# Side-chain replacements in a minibinder for RNA 2',3'-cyclic phosphodiesterase

The target is RNA 2',3'-cyclic phosphodiesterase from a Betaproteobacteria bacterium.

Target sequence: MSEAAETVRLFFALWPANALQEKLAIWARQAADRGRAMRRENIHLTLAFLGATEASLIPSLTAHALSVRFGPIRLPLDRVGYWKHNRIIWCGAGEEPQALVALVDALRTRLDAGGIHYDHKPFVSHITLVRNAHGLPAVPAWIPLVWQAHDFALVSSTRVEGRVSYAVLQRFPAAAD

Starting binder: MKRFTFDKLFDAASDAFGIDDDSEEEILFKVLEKYYDELAKYESISEALAAMEKIFQKELAKQ

The two are predicted to dock like this:
Amino acid sequence: MSEAAETVRLFFALWPANALQEKLAIWARQAADRGRAMRRENIHLTLAFLGATEASLIPSLTAHALSVRFGPIRLPLDRVGYWKHNRIIWCGAGEEPQALVALVDALRTRLDAGGIHYDHKPFVSHITLVRNAHGLPAVPAWIPLVWQAHDFALVSSTRVEGRVSYAVLQRFPAAAD
Amino acid sequence: MKRFTFDKLFDAASDAFGIDDDSEEEILFKVLEKYYDELAKYESISEALAAMEKIFQKELAKQ
């Protein structure tokens, strides 16, 4: 006898390779001061936040995400900033790549067509580096990086021992050039 | 009366609740915005956090 629908917290993201996560985590630890640097394994760029979602929808989400056609994305991480309203230090592109905006638009279109709930706030790409921050420190200096993204991911969020833990459920590759 | 600034309560809660998710951080901020006047009056940080955690968990369940 199946229970009431189980939910899982889900989002779609660009998930950096370990080497990029490591470089970002090193900077974040040096910049954190009294804040809390993101753990290396949790560093990512959210594309669409779904929140609590019926687990039975995961096959449908996978099908919709597989139907999204996109090319590899070159994302310059050449800007770092501070958002006071949620106390985070973040990095991202000074100019959003059109390929990234197009990916998010295509993904949202598929989610809409499937009747799938997601956060409809305007997309502002960023990678959270430090939480609980008190401003952007003068040092260390930001060292621009370039992220060559070749897939995006469906990610689940759970809490383990009182901390959030992310698991990449599936990756969705870019089309070959 | 108020024993803790907004910043102190936010920082303490974010750390204590192990928040590593932007959406959870936004919920925490909204909870604190709404209930700051009450939460800042507790005698200790740990009492304030215990009360805040109950509200925060309720708001998380709505997501």

All structures and binding outcomes here are computed predictions, with no affinity measurements behind them.

## Trial 1

Problem: The starting binder, our first parent, has no reliable docking position, so its contacts are unknown. What does Asp7 to Ile, in its first helix, do?

Solution: The ranking hardly moves, and the parent stays. Trading this charge for a hydrophobic branch leaves the placement uncertain.

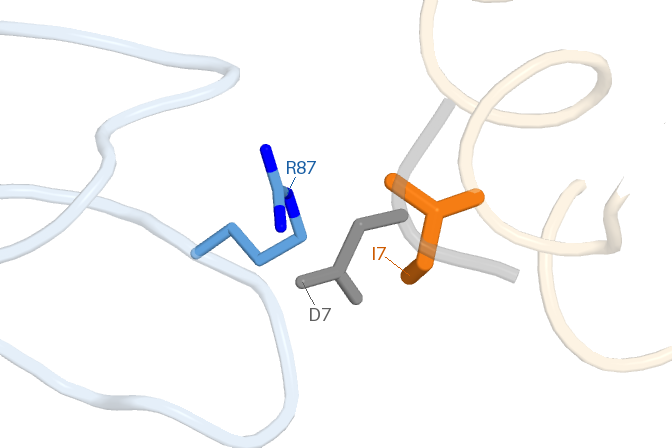
Asp7 to Ile near target Arg87, with the old side chain gray, the new one orange and target residues blue. Here and below, any dashes link polar atoms that lie close in one sampled model; the description keeps to bonds found in a majority of the models.

## Trial 2

Problem: How does the binder fare with Ser14 to Val in helix 1 and Phe29 to Asp in helix 2?

Solution: It ranks worse and is dropped. Neither version docks convincingly, so contacts cannot explain why.

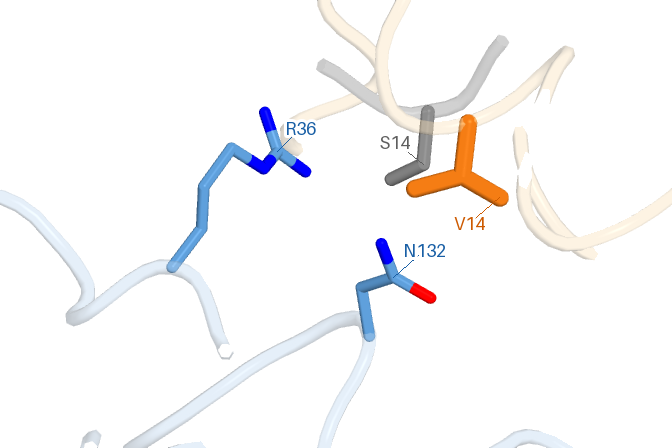
Ser14 to Val, with target Arg36 and Asn132.

## Trial 3

Problem: What follows from Ser14 to Glu plus Asp20 to Glu, in the loop after helix 1?

Solution: Predicted binding is about level, so the parent remains. Both glutamates form salt bridges with target Arg36. Glu20 also pairs with Arg39 and hydrogen-bonds to Asn42, yet these contacts bring no clear advantage.

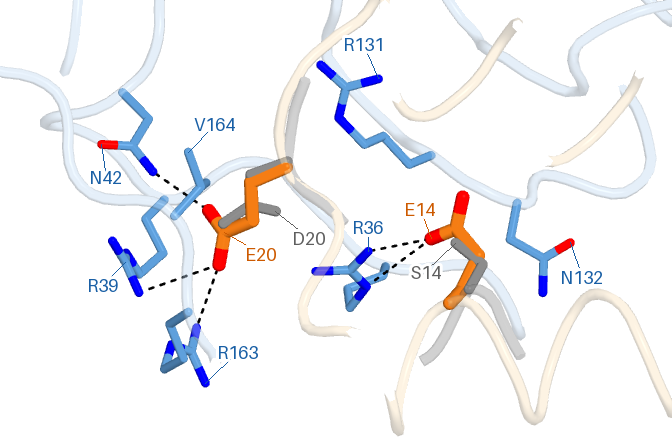
Asp20 to Glu and Ser14 to Glu, with target Arg36, Arg39 and Asn42.

## Trial 4

Problem: Two binder acids become aromatic: Asp7 to Trp and Asp20 to Tyr. What happens?

Solution: The variant is a poorer predicted binder and is set aside. With no dependable pose, the cause is unclear.

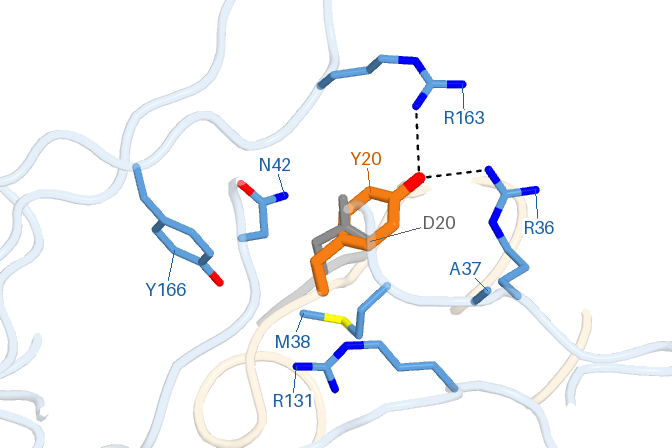
Asp20 to Tyr, with target Arg36, Arg131 and Tyr166.

## Trial 5

Problem: What about Asp7 to Tyr with Phe29 to Tyr, on the binder's first two helices?

Solution: The modelled interaction gets stronger, and this becomes the parent. In a now well-defined pose, Tyr7 rests against target Lys84 and Arg87, and Tyr29 against His85. The rings probably suit the long basic side chains and flat histidine, though this trial cannot divide the credit.

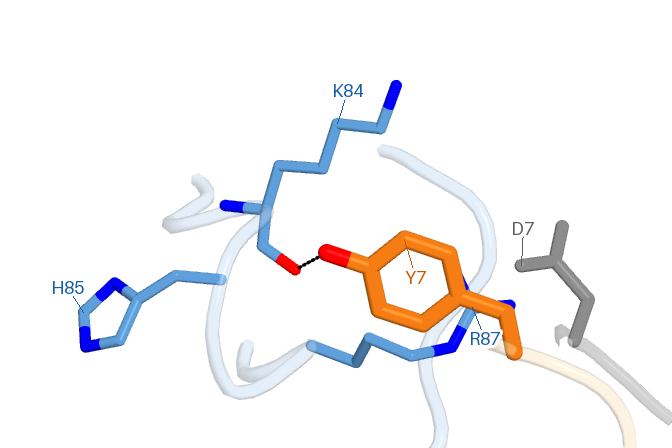
Asp7 to Tyr, with target Lys84, His85 and Arg87.

## Trial 6

Problem: Binder Tyr7 lies against target Lys84 and Arg87. Binder Asp20 pairs with target Arg36 and hydrogen-bonds through its backbone to Arg131 and Tyr166. What do Tyr7 to Phe and Asp20 to Asn do?

Solution: The design ranks far worse and is discarded. Its pose becomes uncertain, perhaps through loss of the hydroxyl, the charge or both.

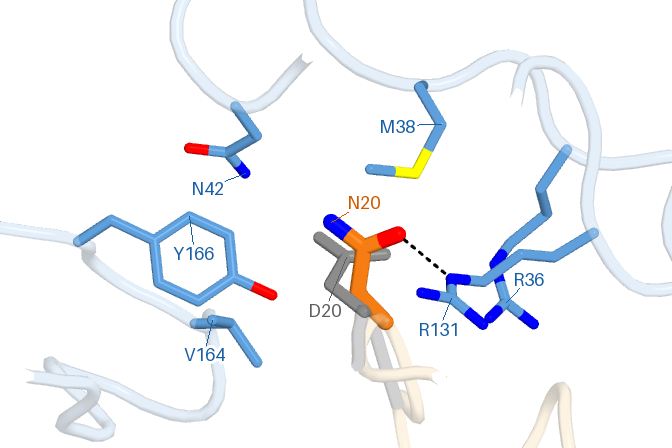
Asp20 to Asn, with target Arg36, Arg131 and Tyr166.

## Trial 7

Problem: In the binder's loop, Asp20 and Asp21 pair with target Arg36 and Arg9, respectively. How do Asp20 to Glu and Asp21 to Glu compare?

Solution: They give a better predicted binder, the new parent. Glu20 switches its salt bridge to target Arg163 and hydrogen-bonds to Val164's backbone. Glu21 keeps Arg9 and adds Ser157 and Tyr166, while binder Glu26 gains contacts with target His85 and Asn86. Extra reach with the same charge may help, although lengthening position 20 brought no gain in trial 3's combination.

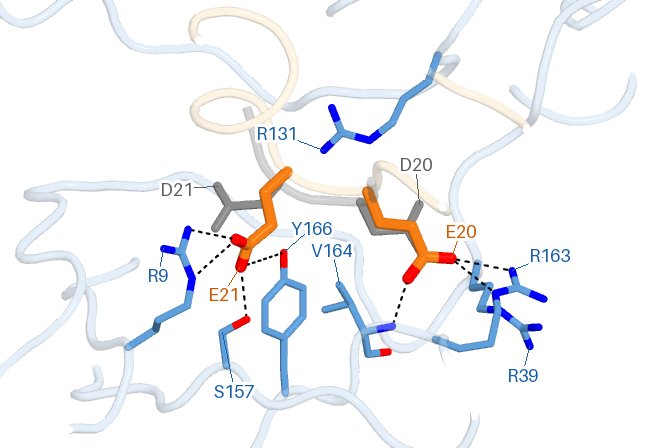
Asp20 to Glu and Asp21 to Glu, with target Arg9, Ser157, Arg163 and Val164.

## Trial 8

Problem: Binder Tyr7 hydrogen-bonds to target Lys84's backbone and leans on Lys84 and Arg87. What does Tyr7 to Asp do alone?

Solution: The modelled interaction gets much weaker, so Tyr7 stays. Asp7 forms a salt bridge with Arg87, but the ring's contacts vanish and binder Glu26 loses target His85 and Asn86. Charge pairing apparently cannot replace tyrosine's packing and hydrogen bond.

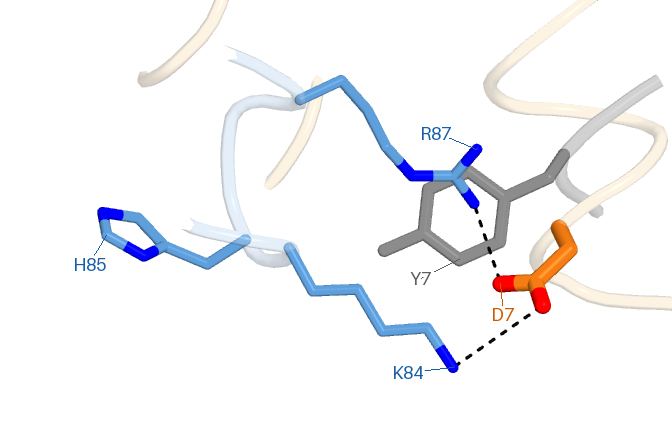
Tyr7 to Asp, with target Lys84, His85 and Arg87.

## Trial 9

Problem: Binder Phe17, in helix 1, grazes target Arg159, while the terminal Gln63 brushes Arg9, Phe49 and Ala52. What comes of Phe17 to Ala and Gln63 to Ala?

Solution: A far poorer predicted binder results, and the parent stands. No reliable pose survives, which such light contacts do not explain. Phe17 might support the binder's own fold.

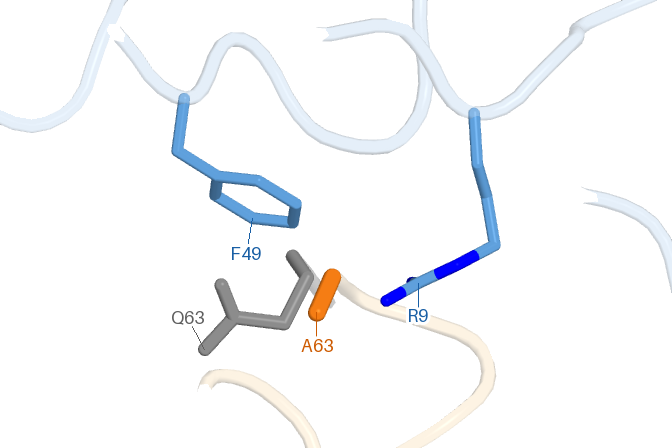
Gln63 to Ala, with target Arg9 and Phe49.

## Trial 10

Problem: Binder Asp11, in helix 1, pairs with target Arg87, and loop residue Ile19 hydrogen-bonds through its backbone to target Arg36. What do Asp11 to Leu and Ile19 to Tyr do?

Solution: The variant ranks much worse and is dropped. Its placement is unresolved. Leucine cannot make the salt bridge, and tyrosine may disturb the loop.

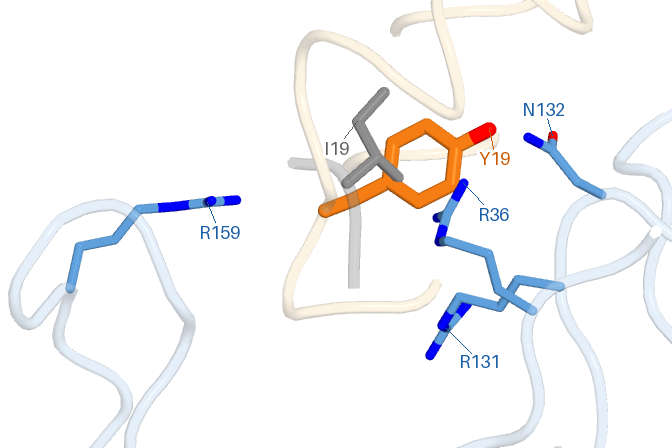
Ile19 to Tyr, overlaid on the parent's pose, with target Arg36, Arg131 and Arg159.

## Trial 11

Problem: In binder helix 2, Glu26 hydrogen-bonds to target His85 and Asn86, and Tyr29 sits against His85. What follows Glu26 to Trp and Tyr29 to Met?

Solution: Predicted binding is far poorer, so neither is kept. The docking becomes uncertain, plausibly because two partners of His85 change at once.

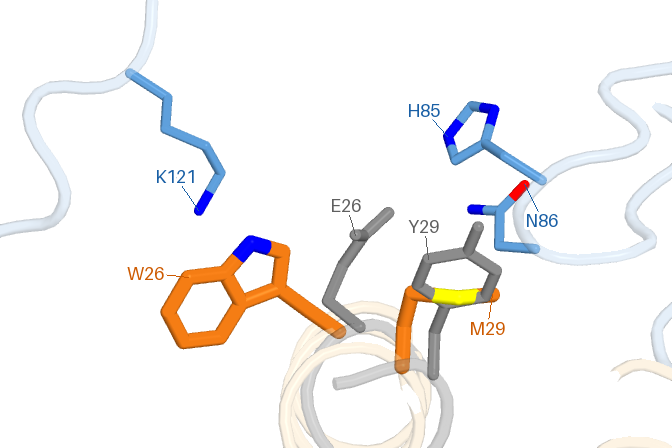
Glu26 to Trp and Tyr29 to Met, with target His85 and Asn86.

## Trial 12

Problem: Binder Glu25, in helix 2, pairs with target Arg131 and touches Asn86. Leu60, in helix 3, skims target Arg9. How do Glu25 to Lys and Leu60 to Gln fare?

Solution: The modelled interaction gets much weaker, and the parent stays. No convincing pose emerges. Repulsion between Lys25 and Arg131 is a likely cause, though Gln60 may contribute.

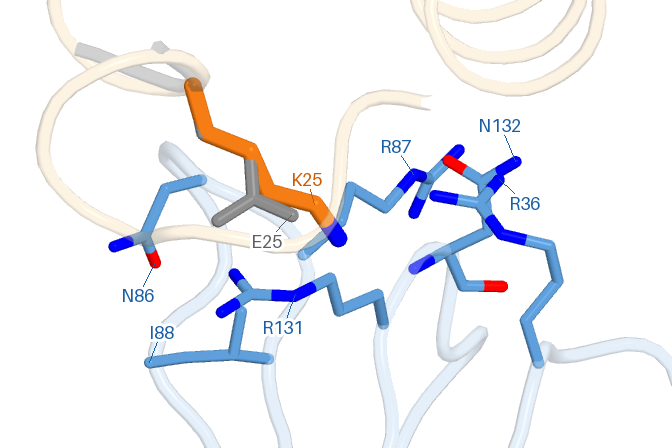
Glu25 to Lys, overlaid on the parent's pose, with target Asn86 and Arg131.

## Trial 13

Problem: Binder Phe10, in helix 1, packs against target Asn86 and Arg87, while Gln63 lightly touches Arg9, Phe49 and Ala52. What do Phe10 to Gln and Gln63 to Asn do?

Solution: The pair ranks worse and is not adopted. Gln10 hydrogen-bonds to target His85's backbone, and Asn63's backbone bonds to Arg9 and Ala52. These gains may not offset losing the ring and binder Glu25's salt bridge to target Arg131.

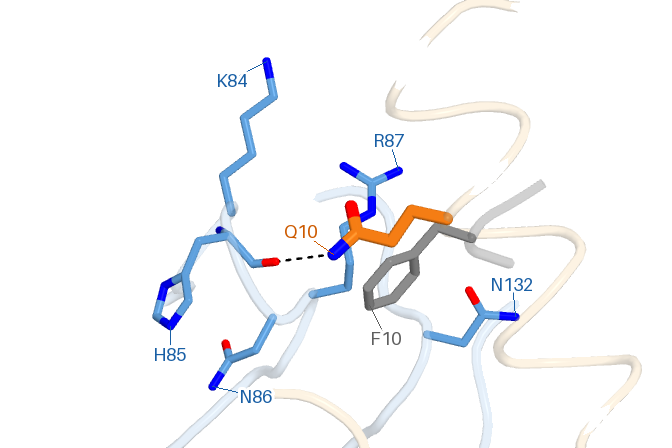
Phe10 to Gln, with target His85, Asn86 and Arg87.

## Trial 14

Problem: Binder Asp11 pairs with target Arg87, and Leu60 just reaches target Arg9. What happens with Asp11 to Tyr and Leu60 to Trp?

Solution: This is a poorer predicted binder, so the parent remains. Tyr11 hydrogen-bonds to Arg87, and Trp60 spreads over target Arg9, Ser157, Thr158 and Arg159. However, the salt bridge goes, along with binder Tyr7's packing, suggesting that the new contacts displace more useful ones.

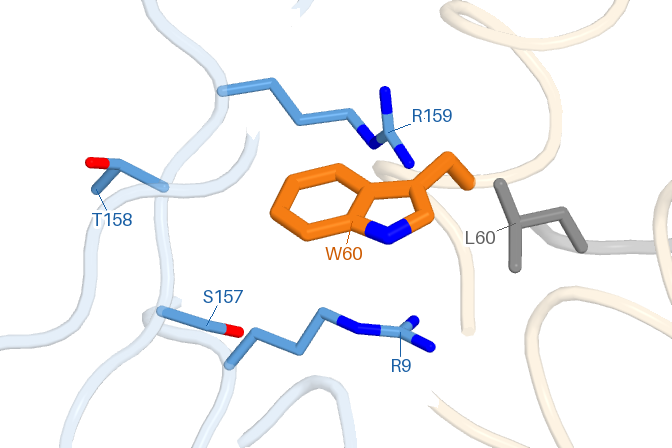
Leu60 to Trp, with target Arg9, Ser157, Thr158 and Arg159.

## Trial 15

Problem: Binder Ser23, early in helix 2, touches target Phe49. What does Ser23 to His do?

Solution: The design ranks far better and becomes the parent. His23 keeps the Phe49 contact and adds a hydrogen bond to target Arg9. Its polar ring probably suits a site with both an aromatic surface and a hydrogen-bond donor.

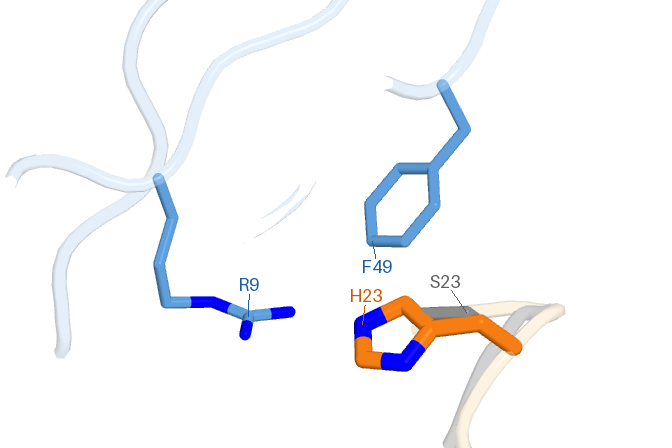
Ser23 to His, with target Arg9 and Phe49.

## Trial 16

Problem: Binder Tyr7 now packs against target Lys84, His85 and Arg87, still bonding to Lys84's backbone. With His23 present, what does Tyr7 to Asp do?

Solution: The modelled interaction gets far weaker, and Tyr7 is retained. Asp7 again pairs with Arg87, while binder Glu26 trades hydrogen bonds to target His85 and Asn86 for a salt bridge with Lys121. Tyrosine seems to hold neighbouring contacts in place too.

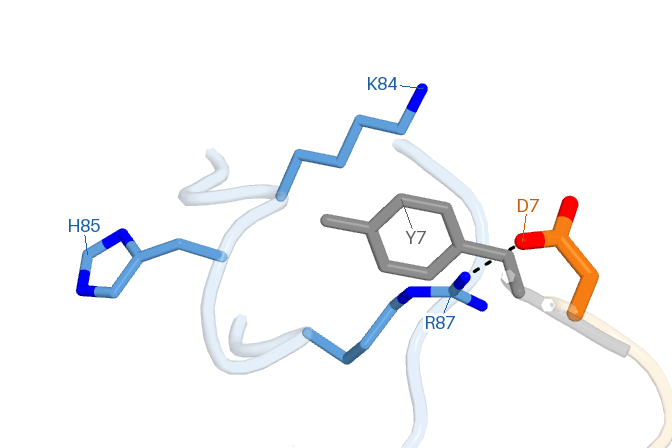
Tyr7 to Asp, with target Lys84, His85 and Arg87.

## What the predictions favor

The best design comes from trial 15 and ranks far better than the start. It carries Tyr7, Glu20, Glu21, His23 and Tyr29.

Final binder: MKRFTFYKLFDAASDAFGIEEDHEEEILYKVLEKYYDELAKYESISEALAAMEKIFQKELAKQ

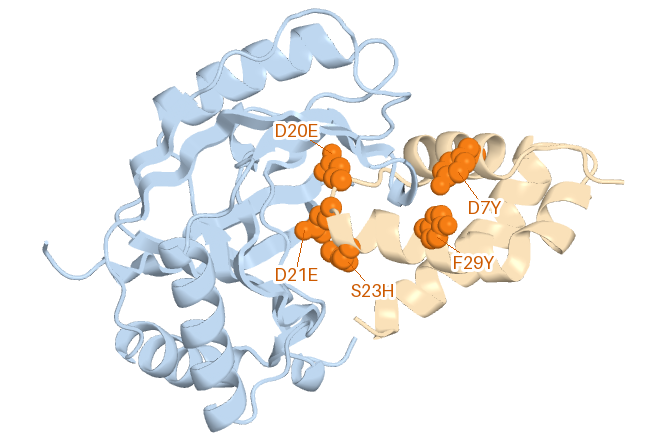
The final complex, with the target pale blue, the binder pale orange and side chains that differ from the start as orange spheres.

The predictions favor acids facing this arginine-rich target. Binder Asp11 pairs with target Arg87, Asp15 with Arg36, Glu20 now with Arg39, Glu21 with Arg9, Asp22 and Glu25 with Arg131, and Glu24 with Arg159. Asp15, Asp22 and Glu24 are never varied, so their roles rest on the model alone.

Along the target's Lys84 to Arg87 stretch, the predictions favor rings at binder positions 7, 10 and 29, with Glu26 supplying hydrogen bonds. Between target Phe49 and Arg9, they favor histidine at binder position 23. Only Tyr7 and His23 have their predicted benefit isolated by single replacements.

The predictions argue against giving up Tyr7 for a salt bridge. Less certainly, since these replacements come in pairs, they disfavor removing or reversing the charges at binder positions 11, 20, 25 and 26, and trimming Phe17 just because it makes little contact.